# Fitting a nanobody to a Natronolimnohabitans transcriptional regulator

This site poses a problem of mixed chemistry. Leucine, proline and cysteine side chains lie among serines, histidines and charged groups, so a binder must cover nonpolar surface without stranding polar atoms. The target is a transcriptional regulator from Natronolimnohabitans, possibly a single domain of it.

Target sequence: MGQLRTELYDSLSNHHRRRLLLELLTESPRTASISRVDDETERLEFHHVHLPKLDDYGFIEWHRSLCCIERGPRFDDARPILEQVAADTDRFSTCN

Starting nanobody: QVQLQESGGGLVQAGGSLRLSCAASGRTFSIEAMGWFRQAPGKEREFVAAIDWDGGTTYDADSVKGRFAISRDNAKNTVYLQMNSLKPEDTAVYYCAARVAEDDDGIEIYKLYWGQGTQVTVSS

All structures and binding changes here are computational predictions, not observations. Residues are numbered sequentially along each chain, not by an antibody scheme.

At the start, the nanobody's framework residues F37, R45, F47 and W114 together cover target P29, H63, L66 and C68, and its E44 forms a salt bridge with target R71. The CDR2 and CDR3 loops meet the target around S65 and L66. Each variant makes one swap in the baseline, the best nanobody so far.

## R99→Y

Problem: In CDR3, R99 hydrogen-bonds to the backbone of target S65 and rests against L66 and C67. How does tyrosine fare there?

Solution: The variant ranks worse, and R99 stays. No reliable binding arrangement emerges, so the cause is uncertain, but a rigid ring may fit less easily than a flexible chain.

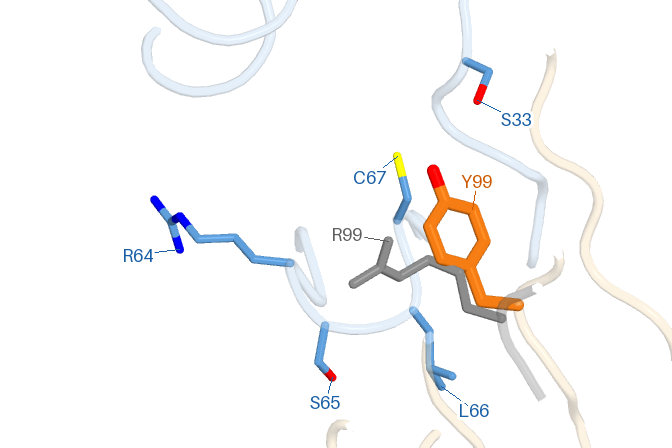
R99→Y beside target S65, L66 and C67, with the old side chain gray, the new one orange and target residues blue. Here and below, any dashes link polar atoms that lie close in one sampled model; a bond that most other predictions lack is treated as absent in the text.

## G35→A

Problem: G35 in CDR1 just grazes target L66. What does adding a methyl group do?

Solution: The predicted effect is negative, and G35 is kept. The complex cannot be modelled with confidence. Possibly the methyl takes space that the target's leucine needs.

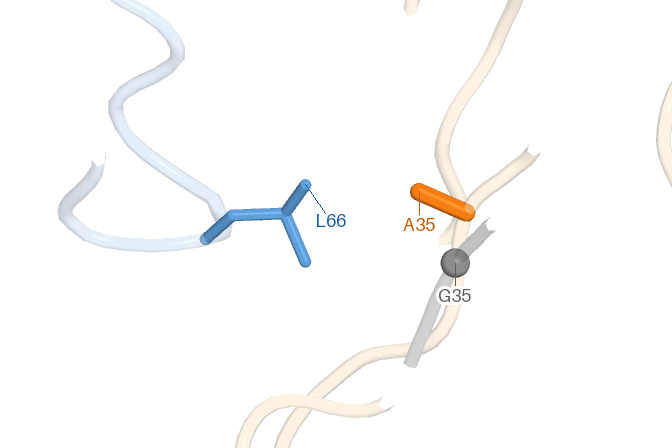
G35→A with target L66.

## R99→G

Problem: Glycine removes the side chain with which R99 reaches target S65, L66 and C67. What follows?

Solution: This is a predicted gain, and G99 enters the baseline. It only brushes target S65 and L66. Binder A33 now presses on L66, while binder Y59 loses its contact with S65. Removing bulk probably lets this stretch of target settle nearer CDR1, which may outweigh the lost hydrogen bond.

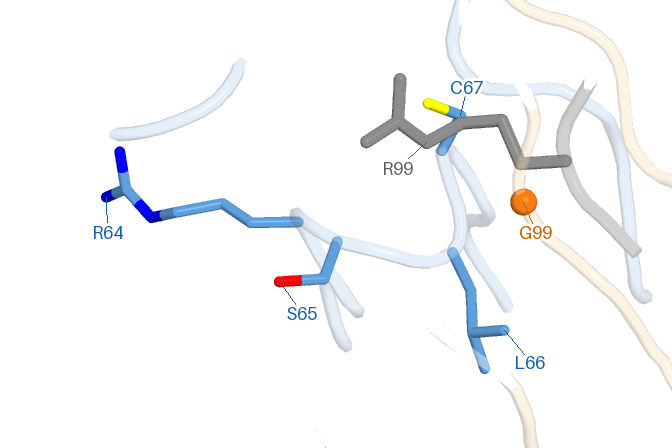
R99→G with target R64, S65, L66 and C67.

## Y110→R

Problem: Y110 in CDR3 lies against target H47 and C67. How does arginine compare?

Solution: It ranks better, so R110 is carried forward. Arginine keeps the contact with target C67 but loses H47 in this model, which does not explain the gain. A positive charge might suit a target rich in acidic residues, though no new salt bridge appears.

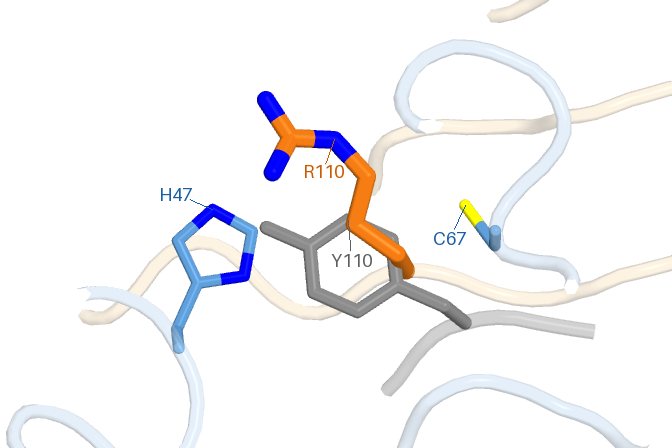
Y110→R with target H47 and C67.

## A97→G

Problem: A97, at the base of CDR3, makes faint contact with target L66. What happens without its methyl?

Solution: The swap is disfavored by the calculation, and A97 remains. Glycine makes the same faint contact, so the interface offers no explanation. Alanine may help steady the base of the loop.

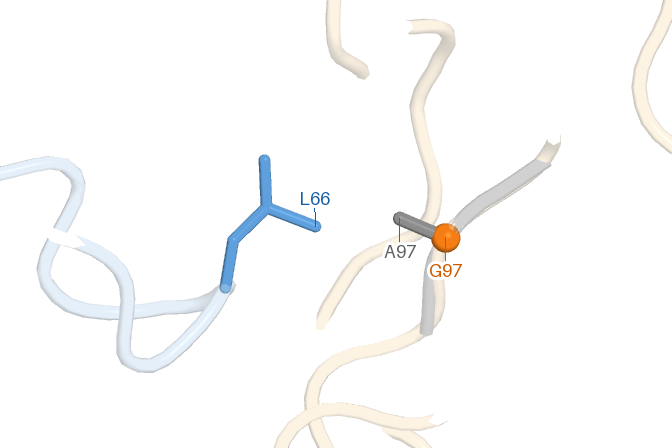
A97→G with target L66.

## I107→N

Problem: In the current baseline, I107 in CDR3 skims target R43. Does a polar amide change the ranking?

Solution: The variant ranks about the same, and the baseline stands. Asparagine also skims target R43, suggesting a peripheral position that contributes little.

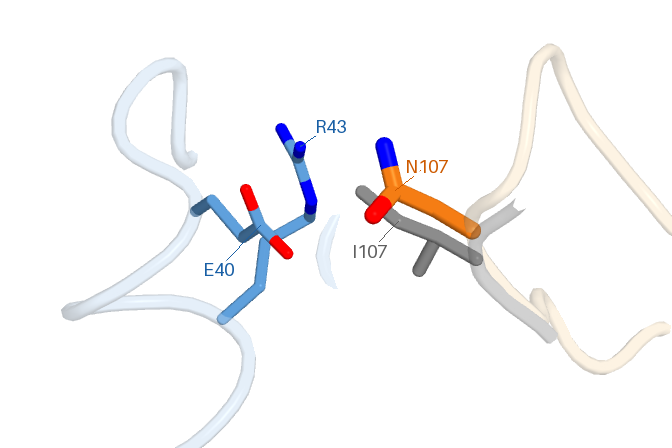
I107→N with target E40 and R43.

## A33→T

Problem: A33 in CDR1 sits against target S65 and L66. What is the effect of threonine, with its extra methyl and hydroxyl?

Solution: The result is a large predicted loss, and the swap is dropped. The model finds no dependable placement for the nanobody. Threonine branches close to the backbone and probably crowds those two target residues.

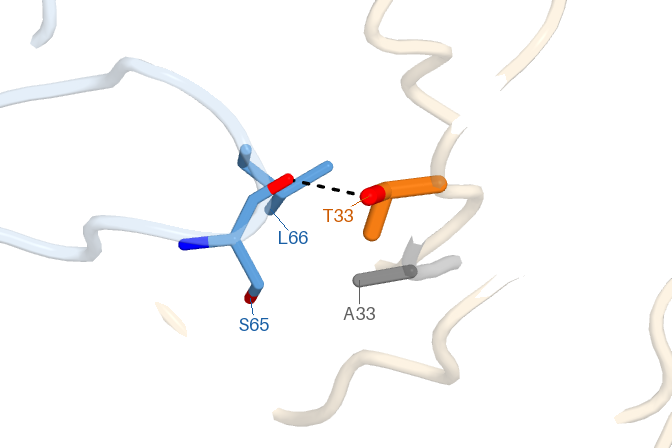
A33→T with target S65 and L66.

## G99→K

Problem: G99 in CDR3 lightly touches target S65 and L66. How does a long, positive lysine fare?

Solution: It ranks far worse, so G99 stays. No trustworthy complex is predicted. Lysine plausibly brings back the crowding that removing arginine relieves.

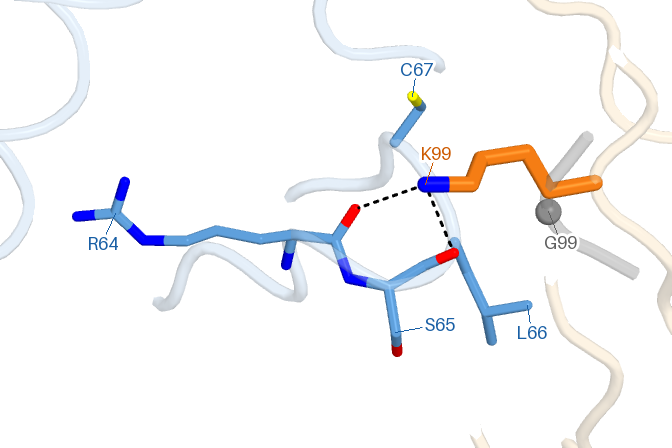
G99→K with target R64, S65, L66 and C67.

## G99→D

Problem: The same glycine, in light contact with target S65 and L66, becomes a short, negative aspartate. What is the outcome?

Solution: The variant is a far poorer predicted binder and is set aside. Its binding geometry is uncertain. Since both charges fare badly, size is the likelier shared cause, although burying a carboxylate could add a cost.

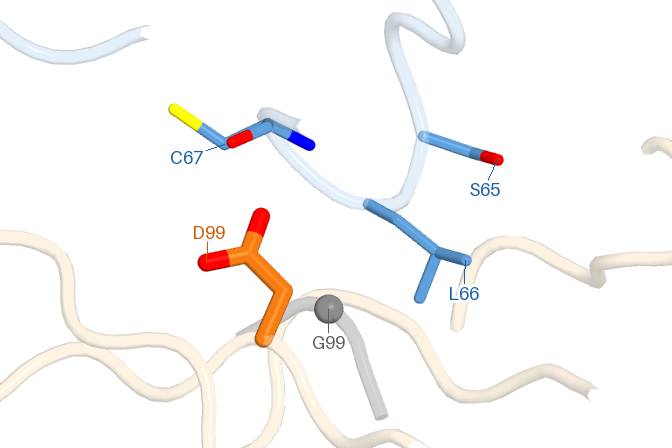
G99→D with target S65, L66 and C67.

## L112→E

Problem: L112 in CDR3 leans on target C68. What does glutamate do in its place?

Solution: The predicted effect is strongly negative, and L112 is retained. There is no reliable structure to inspect. Cysteine presents a largely nonpolar surface, so a carboxylate here would probably give up water without finding a charged partner.

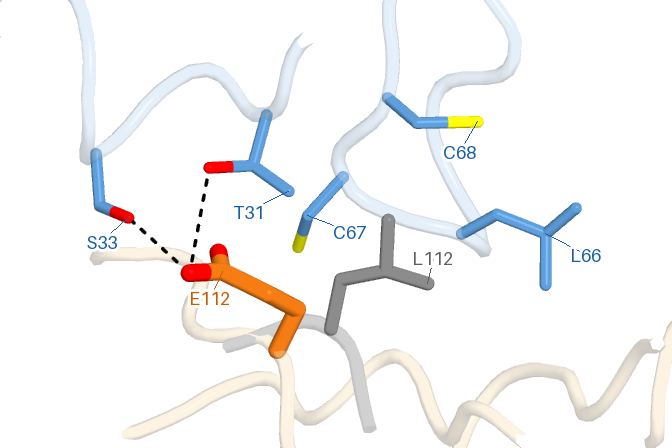
L112→E with target T31, S33 and C68.

## A33→G

Problem: A33 in CDR1 contacts target S65 and L66. What comes of removing its methyl?

Solution: The variant ranks far better and becomes the baseline. G33 forms a backbone-to-backbone hydrogen bond with target S65. Binder E44 gains a hydrogen bond to the backbone of target S28, while binder F47 loses its contact with target L66. The likely reason is that, with the methyl gone, the two main chains can approach closely enough to bond.

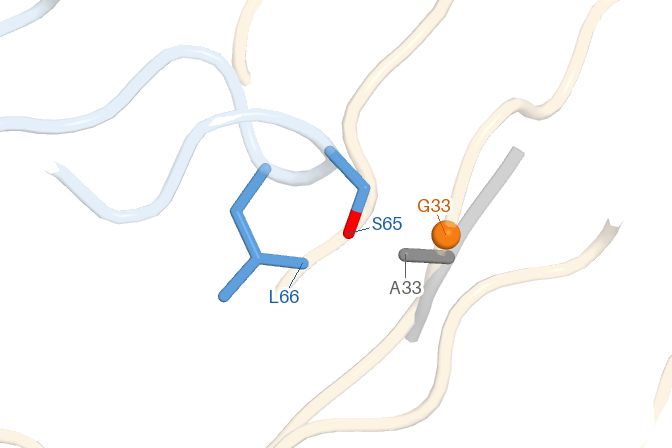
A33→G with target S65 and L66.

## G33→H

Problem: G33 now bonds to the main chain of target S65. How does histidine, which can itself form hydrogen bonds, compare?

Solution: The calculation strongly disfavors it, and G33 stays. No convincing bound arrangement is found. The ring probably holds the two backbones apart.

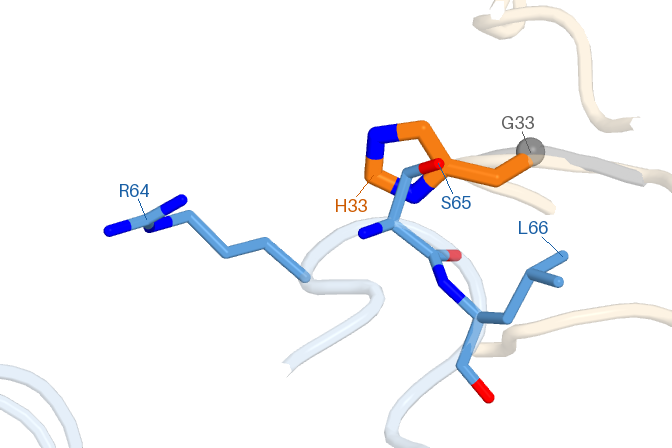
G33→H, laid onto the earlier design's pose, with target R64, S65 and L66.

## G33→Y

Problem: Tyrosine offers a broad aromatic surface where G33 bonds to target S65. How does it rank?

Solution: It ranks far worse and is discarded. Its placement is also uncertain, but alanine, threonine, histidine and tyrosine all trail glycine, which points to a lack of room.

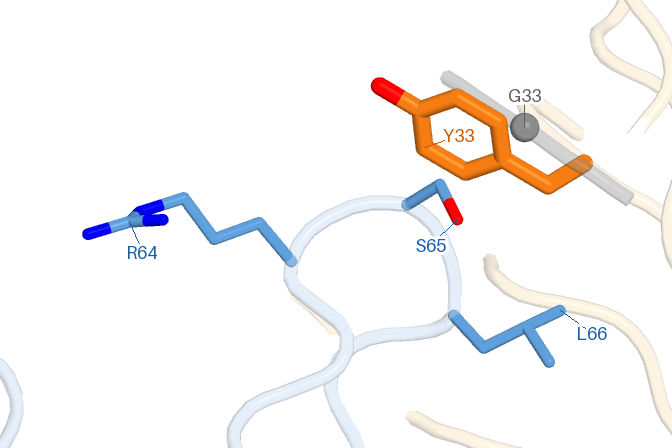
G33→Y with target R64, S65 and L66.

## I51→G

Problem: I51 in CDR2 has a glancing contact with target S65. What does deleting its side chain do?

Solution: The predicted effect is neutral, and I51 is kept. Glycine preserves the glancing contact, so the side chain seems to add little to the interface. It could still matter to the nanobody's own fold.

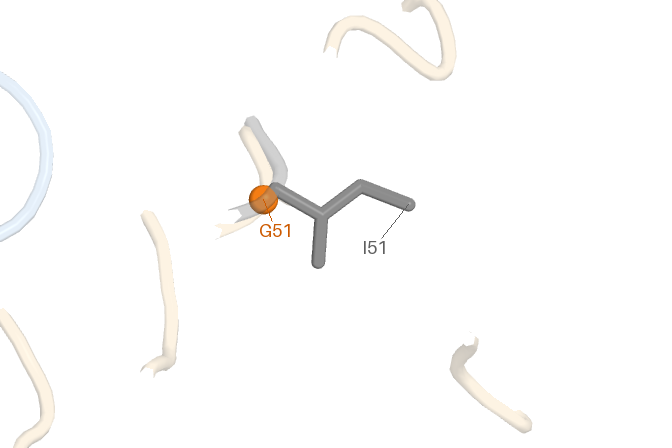
I51→G, with no target residue near enough to be drawn.

## I107→T

Problem: I107 in CDR3 still only grazes target R43. What about threonine, which is also branched but smaller and polar?

Solution: There is no clear predicted gain or loss, so the baseline is unchanged. Threonine grazes target R43 too, consistent with a position mostly exposed to water.

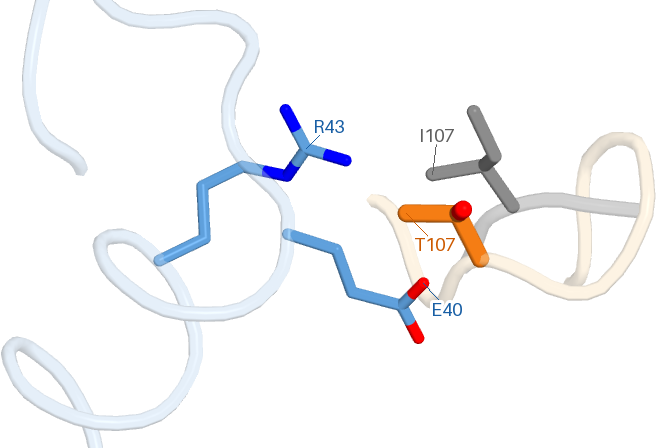
I107→T with target E40 and R43.

## A98→E

Problem: A98 in CDR3 just reaches target L66. How does a longer, charged glutamate fare?

Solution: It brings a large predicted loss, and A98 remains. E98 makes no consistent contact with the target, and binder F37 no longer rests on target E70. The added bulk and charge may disturb the loop base and the neighboring framework.

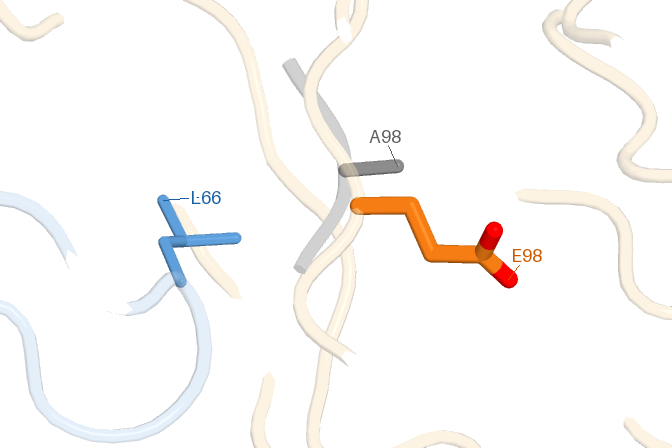
A98→E with target L66.

## G99→N

Problem: G99 in CDR3 now brushes target S65, L66 and C67. What happens with asparagine, an uncharged hydrogen-bonding residue?

Solution: The variant is a far poorer predicted binder, so G99 is kept. N99 hydrogen-bonds to the backbone of target S65 and lies against L66. Binder F47 regains target L66, and binder D104 and D105 form salt bridges with target R36.

However, binder G33 and E44 lose their hydrogen bonds to target S65 and S28, respectively, and binder L112 loses target T31. A side chain at 99 appears to prop the interface out of its close fit, and the new contacts do not compensate.

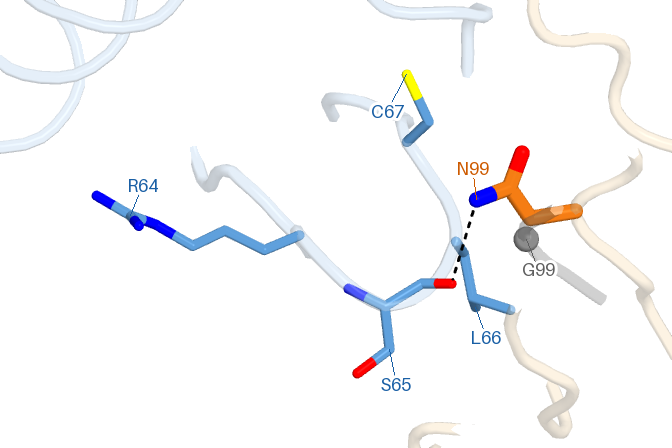
G99→N with target R64, S65, L66 and C67.

## I107→E

Problem: I107 in CDR3 makes marginal contact with the positive target R43. What does a negative charge do here?

Solution: The variant ranks about level with the baseline, and I107 stays. E107 lies against target R43 and forms a salt bridge with it, but also comes close to the negative target E40. Attraction and repulsion may cancel, or this position may simply matter little, as asparagine and threonine suggest.

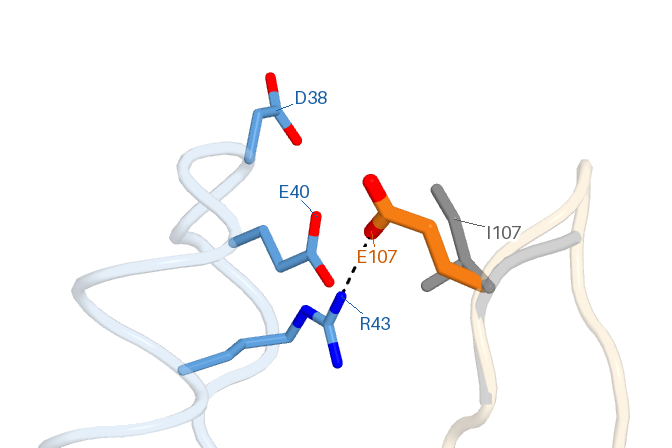
I107→E with target D38, E40 and R43.

## The resulting design

The best design carries R99→G, Y110→R and A33→G. It ranks far better than the starting nanobody, and its interface is predicted with confidence.

Final nanobody: QVQLQESGGGLVQAGGSLRLSCAASGRTFSIEGMGWFRQAPGKEREFVAAIDWDGGTTYDADSVKGRFAISRDNAKNTVYLQMNSLKPEDTAVYYCAAGVAEDDDGIEIRKLYWGQGTQVTVSS

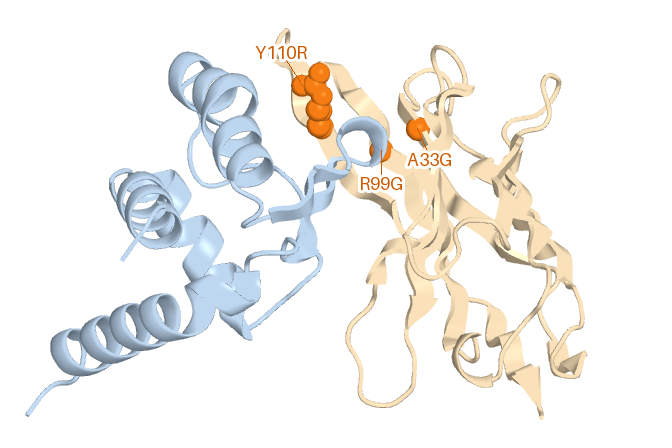
The final complex, with the target pale blue, the binder pale orange and the side chains that differ from the start as orange spheres.

## What this target wants from a binder

Above all, the predictions favor room for target S65 and L66. Glycine is preferred at binder positions 33 and 99, apparently because it lets G33 bond directly to the target backbone. Nearby, binder D52 hydrogen-bonds to target S65, and binder A50 meets target L66. Binder G35 and A98 outrank the larger residues tried, but smaller is not always favored: A97 ranks above glycine.

Around this center, the modelled interface relies on nonpolar packing. Binder F37 covers target P29, L66, C68 and E70, while binder R45 and W114 also meet P29. Binder F47 rests on target H63 and makes a backbone hydrogen bond to E70, and binder E44 adds polar links to target S28 and R71. These framework roles are untested by swaps. In CDR3, the predictions favor nonpolar leucine at 112, against target T31 and C68. They also prefer arginine to tyrosine at 110, where it touches both target H47 and C67 in the final model.

Binder positions 51 and 107 tolerate the swaps tried but show no predicted gain. The changes to avoid, on these predictions, are glutamate at 98 or 112 and a side chain at 33 or 99, even one that adds contacts.